# Side-chain changes in a minibinder against a CENP-V/GFA domain protein

The target was a CENP-V/GFA domain-containing protein from Alphaproteobacteria.

Target sequence: MAGENEVSAVELPITGSCHCGAVTYQLKVRPRFAVECNCSICRSLGTVWGHGEVGDIAVTAKPGATTSYVWGDRQLAFHTCKTCGSTTHWEAVAGDAKGRMAVNLRLARPGTIEAIGHRHFDGADTWSFLD

Starting binder: NRSREEIRREAEQLRREIEEAPRRLRAKGERLREELRRNGRDPEDAERFIPIKIQTILIMSIEYESLLSQLQ

All structures and outcomes here came from computed predictions, not from measurements.

## The second helix and the target strands and loops facing it

Trial 1 was I59M, and its predicted effect was to leave binding about as it was. In the binder's second helix, I59 rested against H51, W90 and R100 on the target's strands, and methionine reached the same residues. One nonpolar side chain apparently stood in for another, branched or not. The starting design remained the template, the design to which each new change was applied and compared.

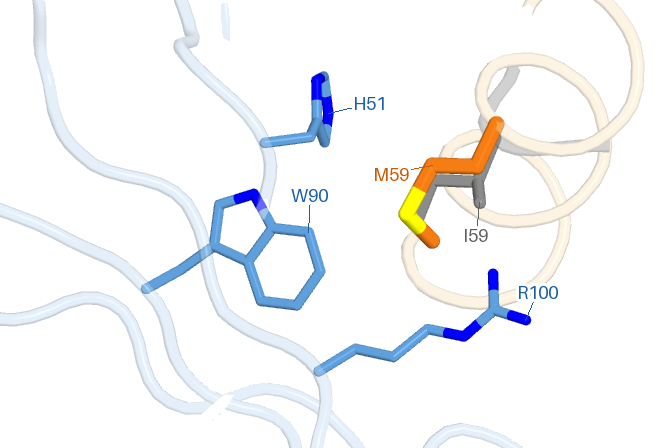
I59M beside target H51, W90 and R100, with the old side chain in gray, the new one in orange and target residues in blue. These views use one predicted model apiece and draw its polar contacts as dashes; a bond that most other predictions lack is treated as absent in the text.

In trial 2 the binder was given S61A, and it was expected to bind no differently. S61, on the second helix, lay against target loop residue F129. Alanine only grazed that ring, and binder I62 lost its contact with target R32. Neither loss seemed to matter much, and the template kept S61.

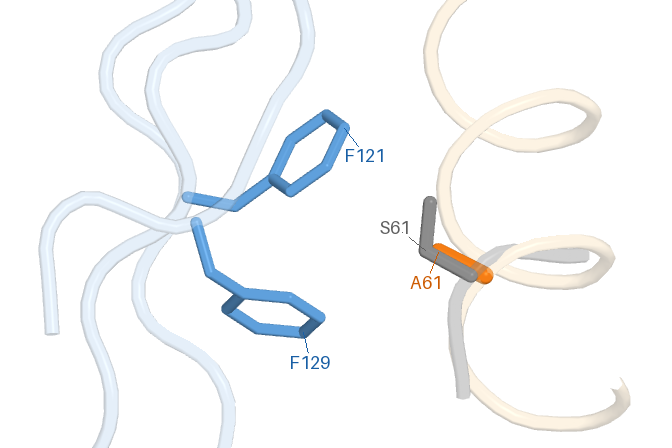
S61A with target F121 and F129.

For trial 3, F49E, the computed binding outlook was positive. Binder F49 had leaned on target W71 and shared a backbone-to-backbone hydrogen bond with target D73, whereas glutamate made no lasting contact in this model. Nearby, the backbone of binder R48 gained a hydrogen bond to W71, while binder I50 came off target W127.

Those contacts did not readily explain the gain. Perhaps removing a bulky ring let this stretch of the second helix settle differently against the W71 loop. F49E was carried forward into the template.

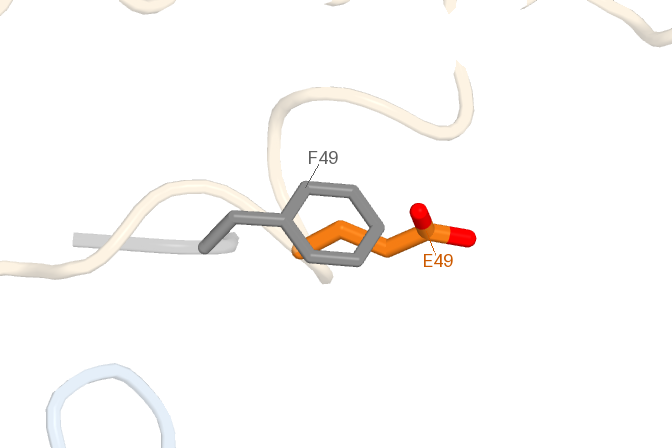
F49E, with the old binder laid onto the new pose and no target residue close enough to be drawn.

With S66D made in trial 4, recognition of the target was predicted to continue essentially unaltered. Binder S66, late in the second helix, touched target loop residue R32, and aspartate turned that contact into a salt bridge. Charged groups give up favorable interactions with water when they pair, which may be why the bridge brought no clear benefit. The change was not kept.

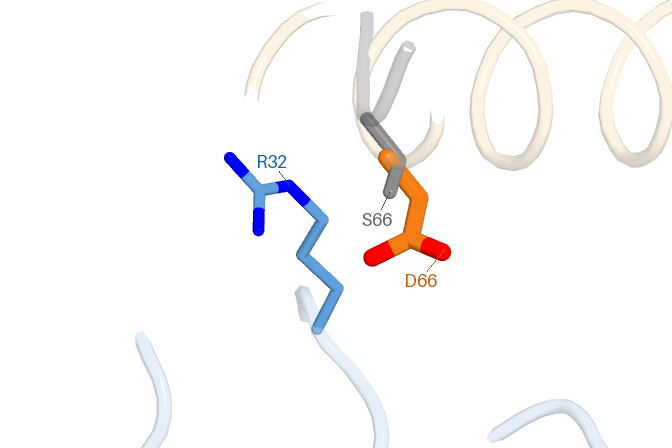
S66D next to target R32.

What I59W did to modelled binding in trial 5 was leave it roughly level. Tryptophan kept isoleucine's contacts with target H51 and R100 but traded W90 for target G52 and E53. Binder K53 gained a salt bridge with target D73, while binder E63 lost its bridge with R100. The site appeared to have room for a large ring, with gains and losses perhaps cancelling. I59 stayed.

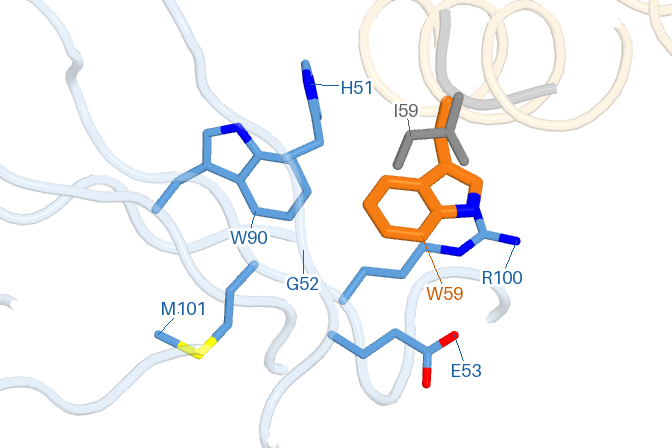
I59W among target H51, G52, E53, W90, R100 and M101.

Given I59D in trial 6, the binder was predicted to bind worse. No reliable bound arrangement emerged, so there were no new contacts to compare with isoleucine's packing on target H51, W90 and R100. An acid near arginine can look attractive, but a short, charged side chain probably could not cover the neighboring rings and was costly to bury. The template was unchanged.

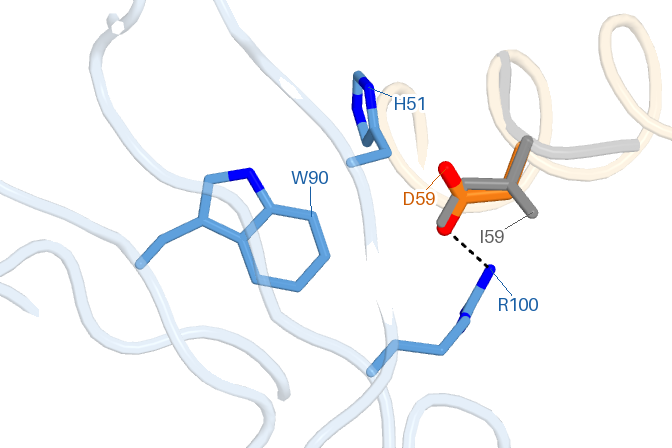
I59D with target H51, W90 and R100.

## The middle and C-terminal end of the second helix

Trial 7, L58M, had a neutral predicted outlook. Binder L58 sat on a patch formed by target strand residues V35, H51 and F121. Methionine held those contacts and extended to C37. In addition, binder I62 met target F33, and binder S66 hydrogen-bonded to target R32. A flexible nonpolar chain seemed to suit the patch about as well as leucine, which remained in the template.

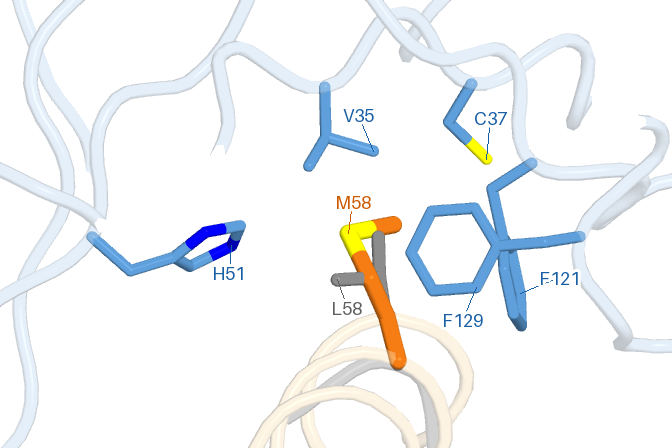
L58M against target V35, C37, H51, F121 and F129.

When L58K was made in trial 8, predicted recognition of the target deteriorated. Leucine had covered target V35, H51 and F121, but the lysine variant could not be placed on the target with confidence. Lysine is long and flexible like the tolerated methionine, so the likely trouble was its positive charge in a largely nonpolar site. The change was dropped.

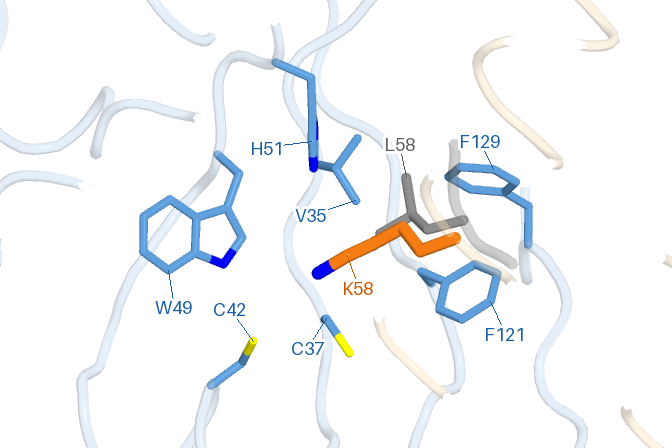
L58K with target V35, C37, C42, W49, H51, F121 and F129.

In trial 9, the computed effect of S66Y was to leave binding much the same. Tyrosine lay against target R32, as serine had. Binder I62 picked up target F33 and the backbone of binder I52 bonded to target D73, but the bond from binder R48 to target W71 disappeared. With serine, aspartate and tyrosine all faring alike, position 66 looked permissive. The template retained serine.

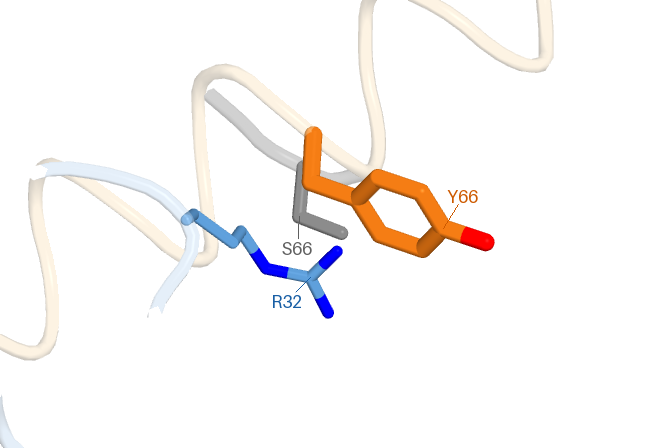
S66Y beside target R32.

Once given E65S in trial 10, the binder was expected to bind the target worse. Binder E65 had formed a salt bridge with R119 on a target strand, and the serine variant yielded no trustworthy model of the complex. Serine has neither the reach nor the charge of glutamate, so loss of that pairing was the simplest explanation. Unlike the optional bridge at position 66, this one appeared to matter, and E65 stayed.

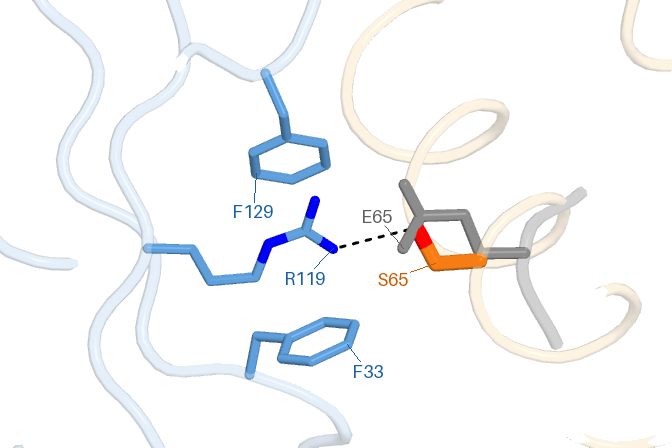
E65S with target F33, R119 and F129.

## The target's tryptophan loops and central strands

For R48V in trial 11, the modelled binding outlook was negative. Early in the second helix, binder R48 had hydrogen-bonded through its backbone to target W71. With valine there, the binder's placement became uncertain. Valine has the same backbone groups, so that bond alone did not explain the result. Its branched side chain is less favorable in a helix and may have disturbed the local geometry. R48 was retained.

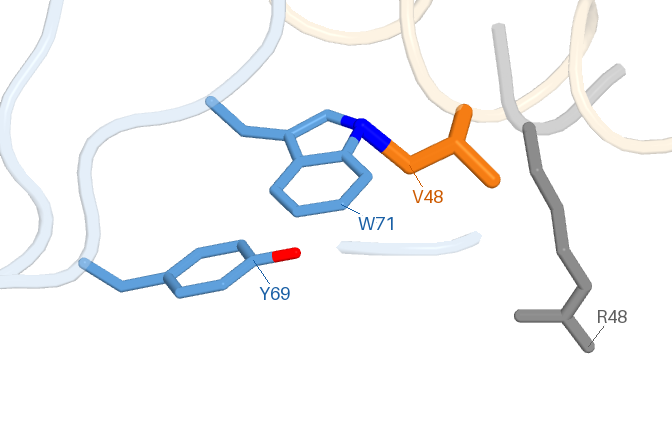
R48V near target Y69 and W71.

With L58N in trial 12, recognition was predicted to deteriorate sharply. No dependable complex was obtained to show what became of leucine's contacts with target V35, H51 and F121. Asparagine is close to leucine in shape, but its amide needs hydrogen-bond partners that this patch probably could not supply. It also lacks lysine's long hydrocarbon stem, a possible reason for the larger setback. The template kept L58.

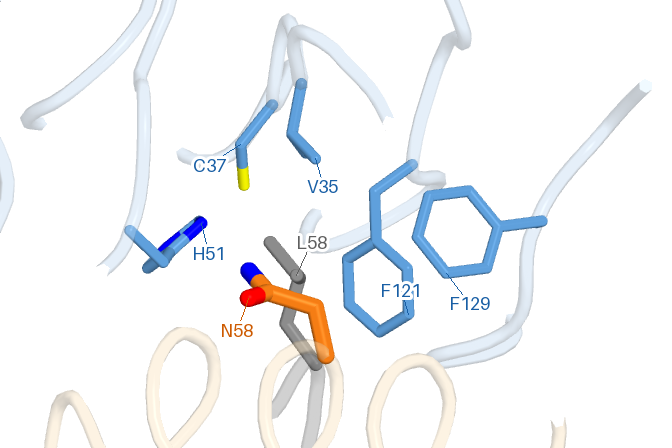
L58N among target V35, C37, H51, F121 and F129.

What R26H did in trial 13 was leave predicted binding about where it stood. On the binder's first helix, R26 had hydrogen-bonded to the backbone of target D125 and rested on target W127. Histidine made no persistent contact with the target, which suggested that those interactions were dispensable in this template. The change was not carried forward.

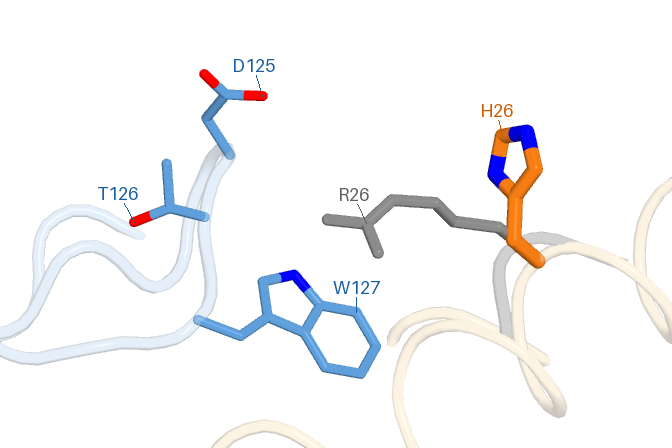
R26H with target D125, T126 and W127.

Given L58V in trial 14, the binder was computed to bind about equally well. The smaller valine still touched target V35 and F121 but no longer reached H51, while neighboring binder I57 came into contact with F121. Taken with the methionine, lysine and asparagine variants, this suggested that nonpolar character mattered more at position 58 than exact size. Leucine remained.

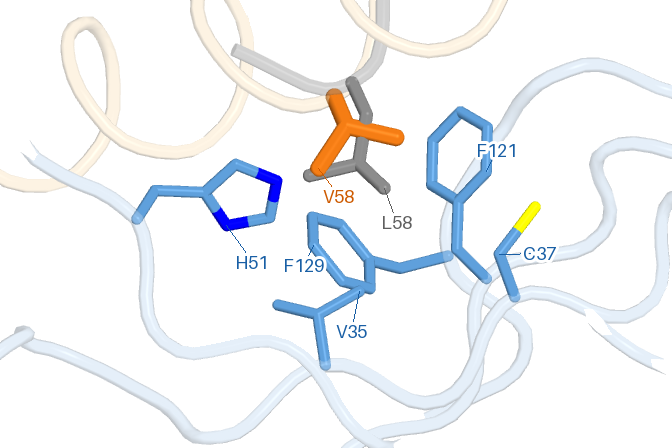
L58V against target V35, C37, H51, F121 and F129.

The predicted outlook for trial 15, I59N, was negative. Asparagine kept the contact with target R100 but lost H51 and W90, and binder S66 parted from target R32. Because neutral asparagine suffered as aspartate had, charge alone was unlikely to be the problem. Position 59 seemed to need the nonpolar bulk that isoleucine, methionine and tryptophan all offered. I59 stayed in the template.

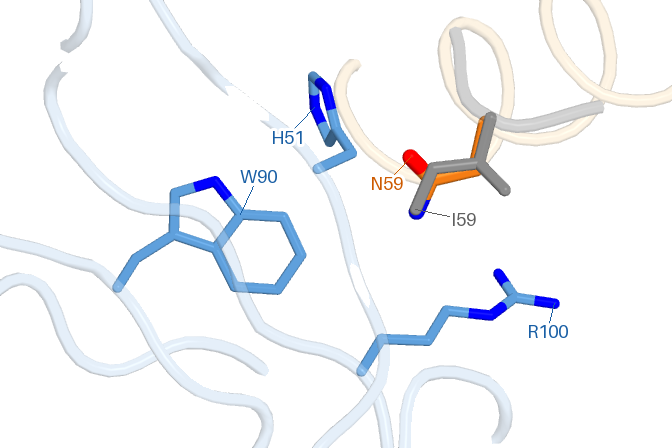
I59N with target H51, W90 and R100.

## The target loops around R32, D73 and W127

When S69R was made in trial 16, modelled recognition continued largely unaltered. Near the binder's C-terminus, S69 only brushed target R32, and arginine put a second positive charge close to it. Any repulsion was apparently mild, perhaps because water screened the charges or the flexible side chains could move apart. The change was left out.

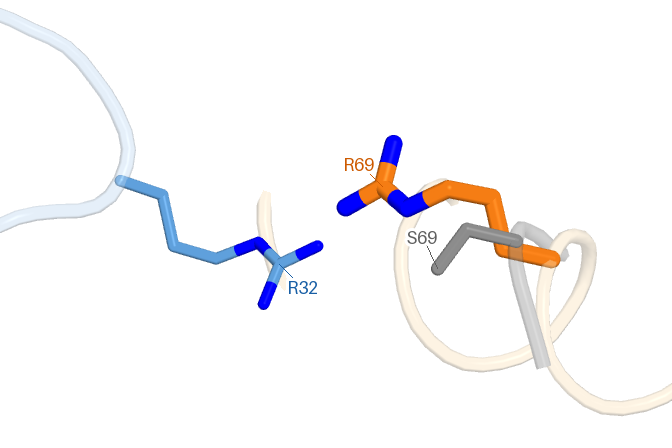
S69R near target R32.

In trial 17, the effect of I52G was to strengthen predicted binding. In the template, binder I52 on the second helix lay against target W71. Glycine gave up that contact and hydrogen-bonded through its backbone to target D73. Binder E47 also gained packing against target C39 and hydrogen bonds to both the backbone and side chain of target S40.

Glycine usually costs a helix some stability, but here removing the side chain may have let the helix seat more closely against the target. I52G joined F49E in the template.

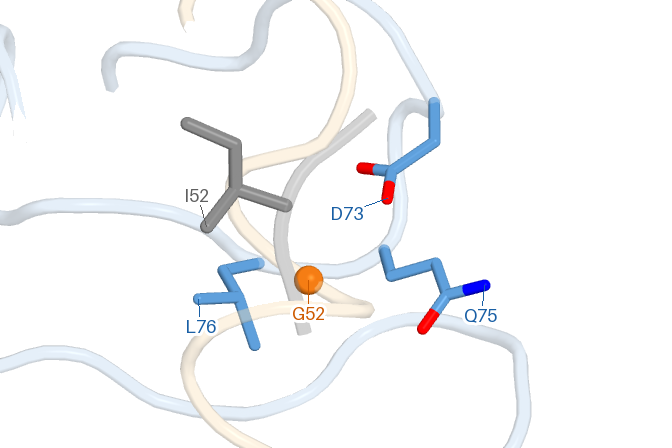
I52G with target D73, Q75 and L76, the old binder laid onto the new pose.

Given P22K in trial 18, the binder was predicted to bind far better. P22, in the binder's first helix, had simply rested on target W127. Lysine preserved that packing and added hydrogen bonds to the W127 backbone and to target S128. Elsewhere, binder L58 gained target F129 and binder I62 gained target H51, while binder E47 lost a contact with target A124.

Lysine plausibly suited this loop because its hydrocarbon stem could lie on the ring while its amino group reached polar partners. Replacing a proline may also have made the helix more regular, and this trial could not separate the two effects. P22K was kept.

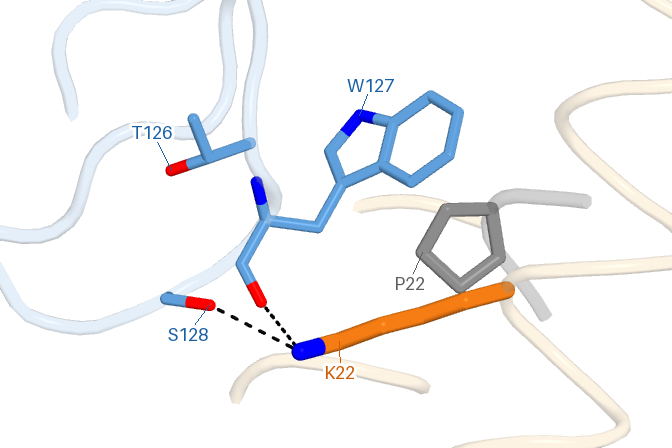
P22K beside target T126, W127 and S128.

## The interface as a whole

The best design combined P22K+F49E+I52G. It was predicted to bind far better than the start, and its interface was modelled with confidence.

Final binder: NRSREEIRREAEQLRREIEEAKRRLRAKGERLREELRRNGRDPEDAEREIPGKIQTILIMSIEYESLLSQLQ

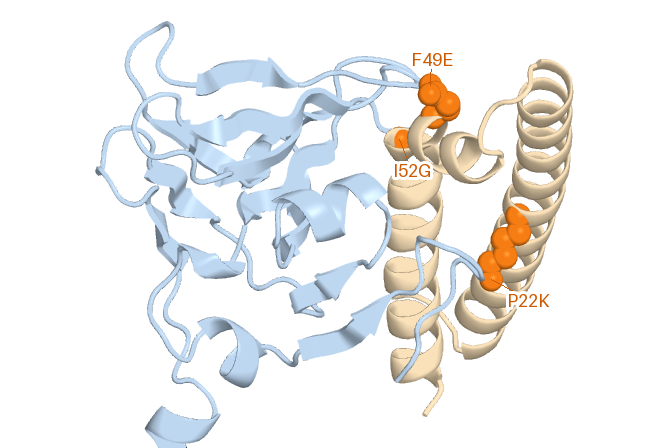
The final complex, with the target in pale blue, the binder in pale orange and the side chains that differ from the start as orange spheres.

In this model, binder E49 had contacts that it lacked when first introduced. It hydrogen-bonded to target W71, lay against G72 and shared a backbone bond with D73. The backbones of binder G52 and K53 also engaged D73. Binder Q55 hydrogen-bonded to target H51 and W90, and binder L25, I54 and I57 gathered on target W127, although no trial changed Q55 or those nonpolar residues.

For this target, the predictions favored a nonpolar center on the binder's second helix: leucine, methionine or valine at 58 against target V35 and F121, and isoleucine, methionine or tryptophan at 59 against target H51 and R100. Around that center, they favored glutamate at 65 to pair with target R119, and lysine at 22 for the target's W127 and S128. Beside the target loop from W71 to D73, they preferred arginine at 48, glutamate at 49 and glycine at 52.

Binder positions 26, 61, 66 and 69 tolerated the changes tried without clearly benefiting, even when a salt bridge was added. The choices to avoid, by these predictions, were valine at 48, serine in place of the acid at 65, short polar or acidic side chains at 59, and charged or polar ones at 58, above all asparagine.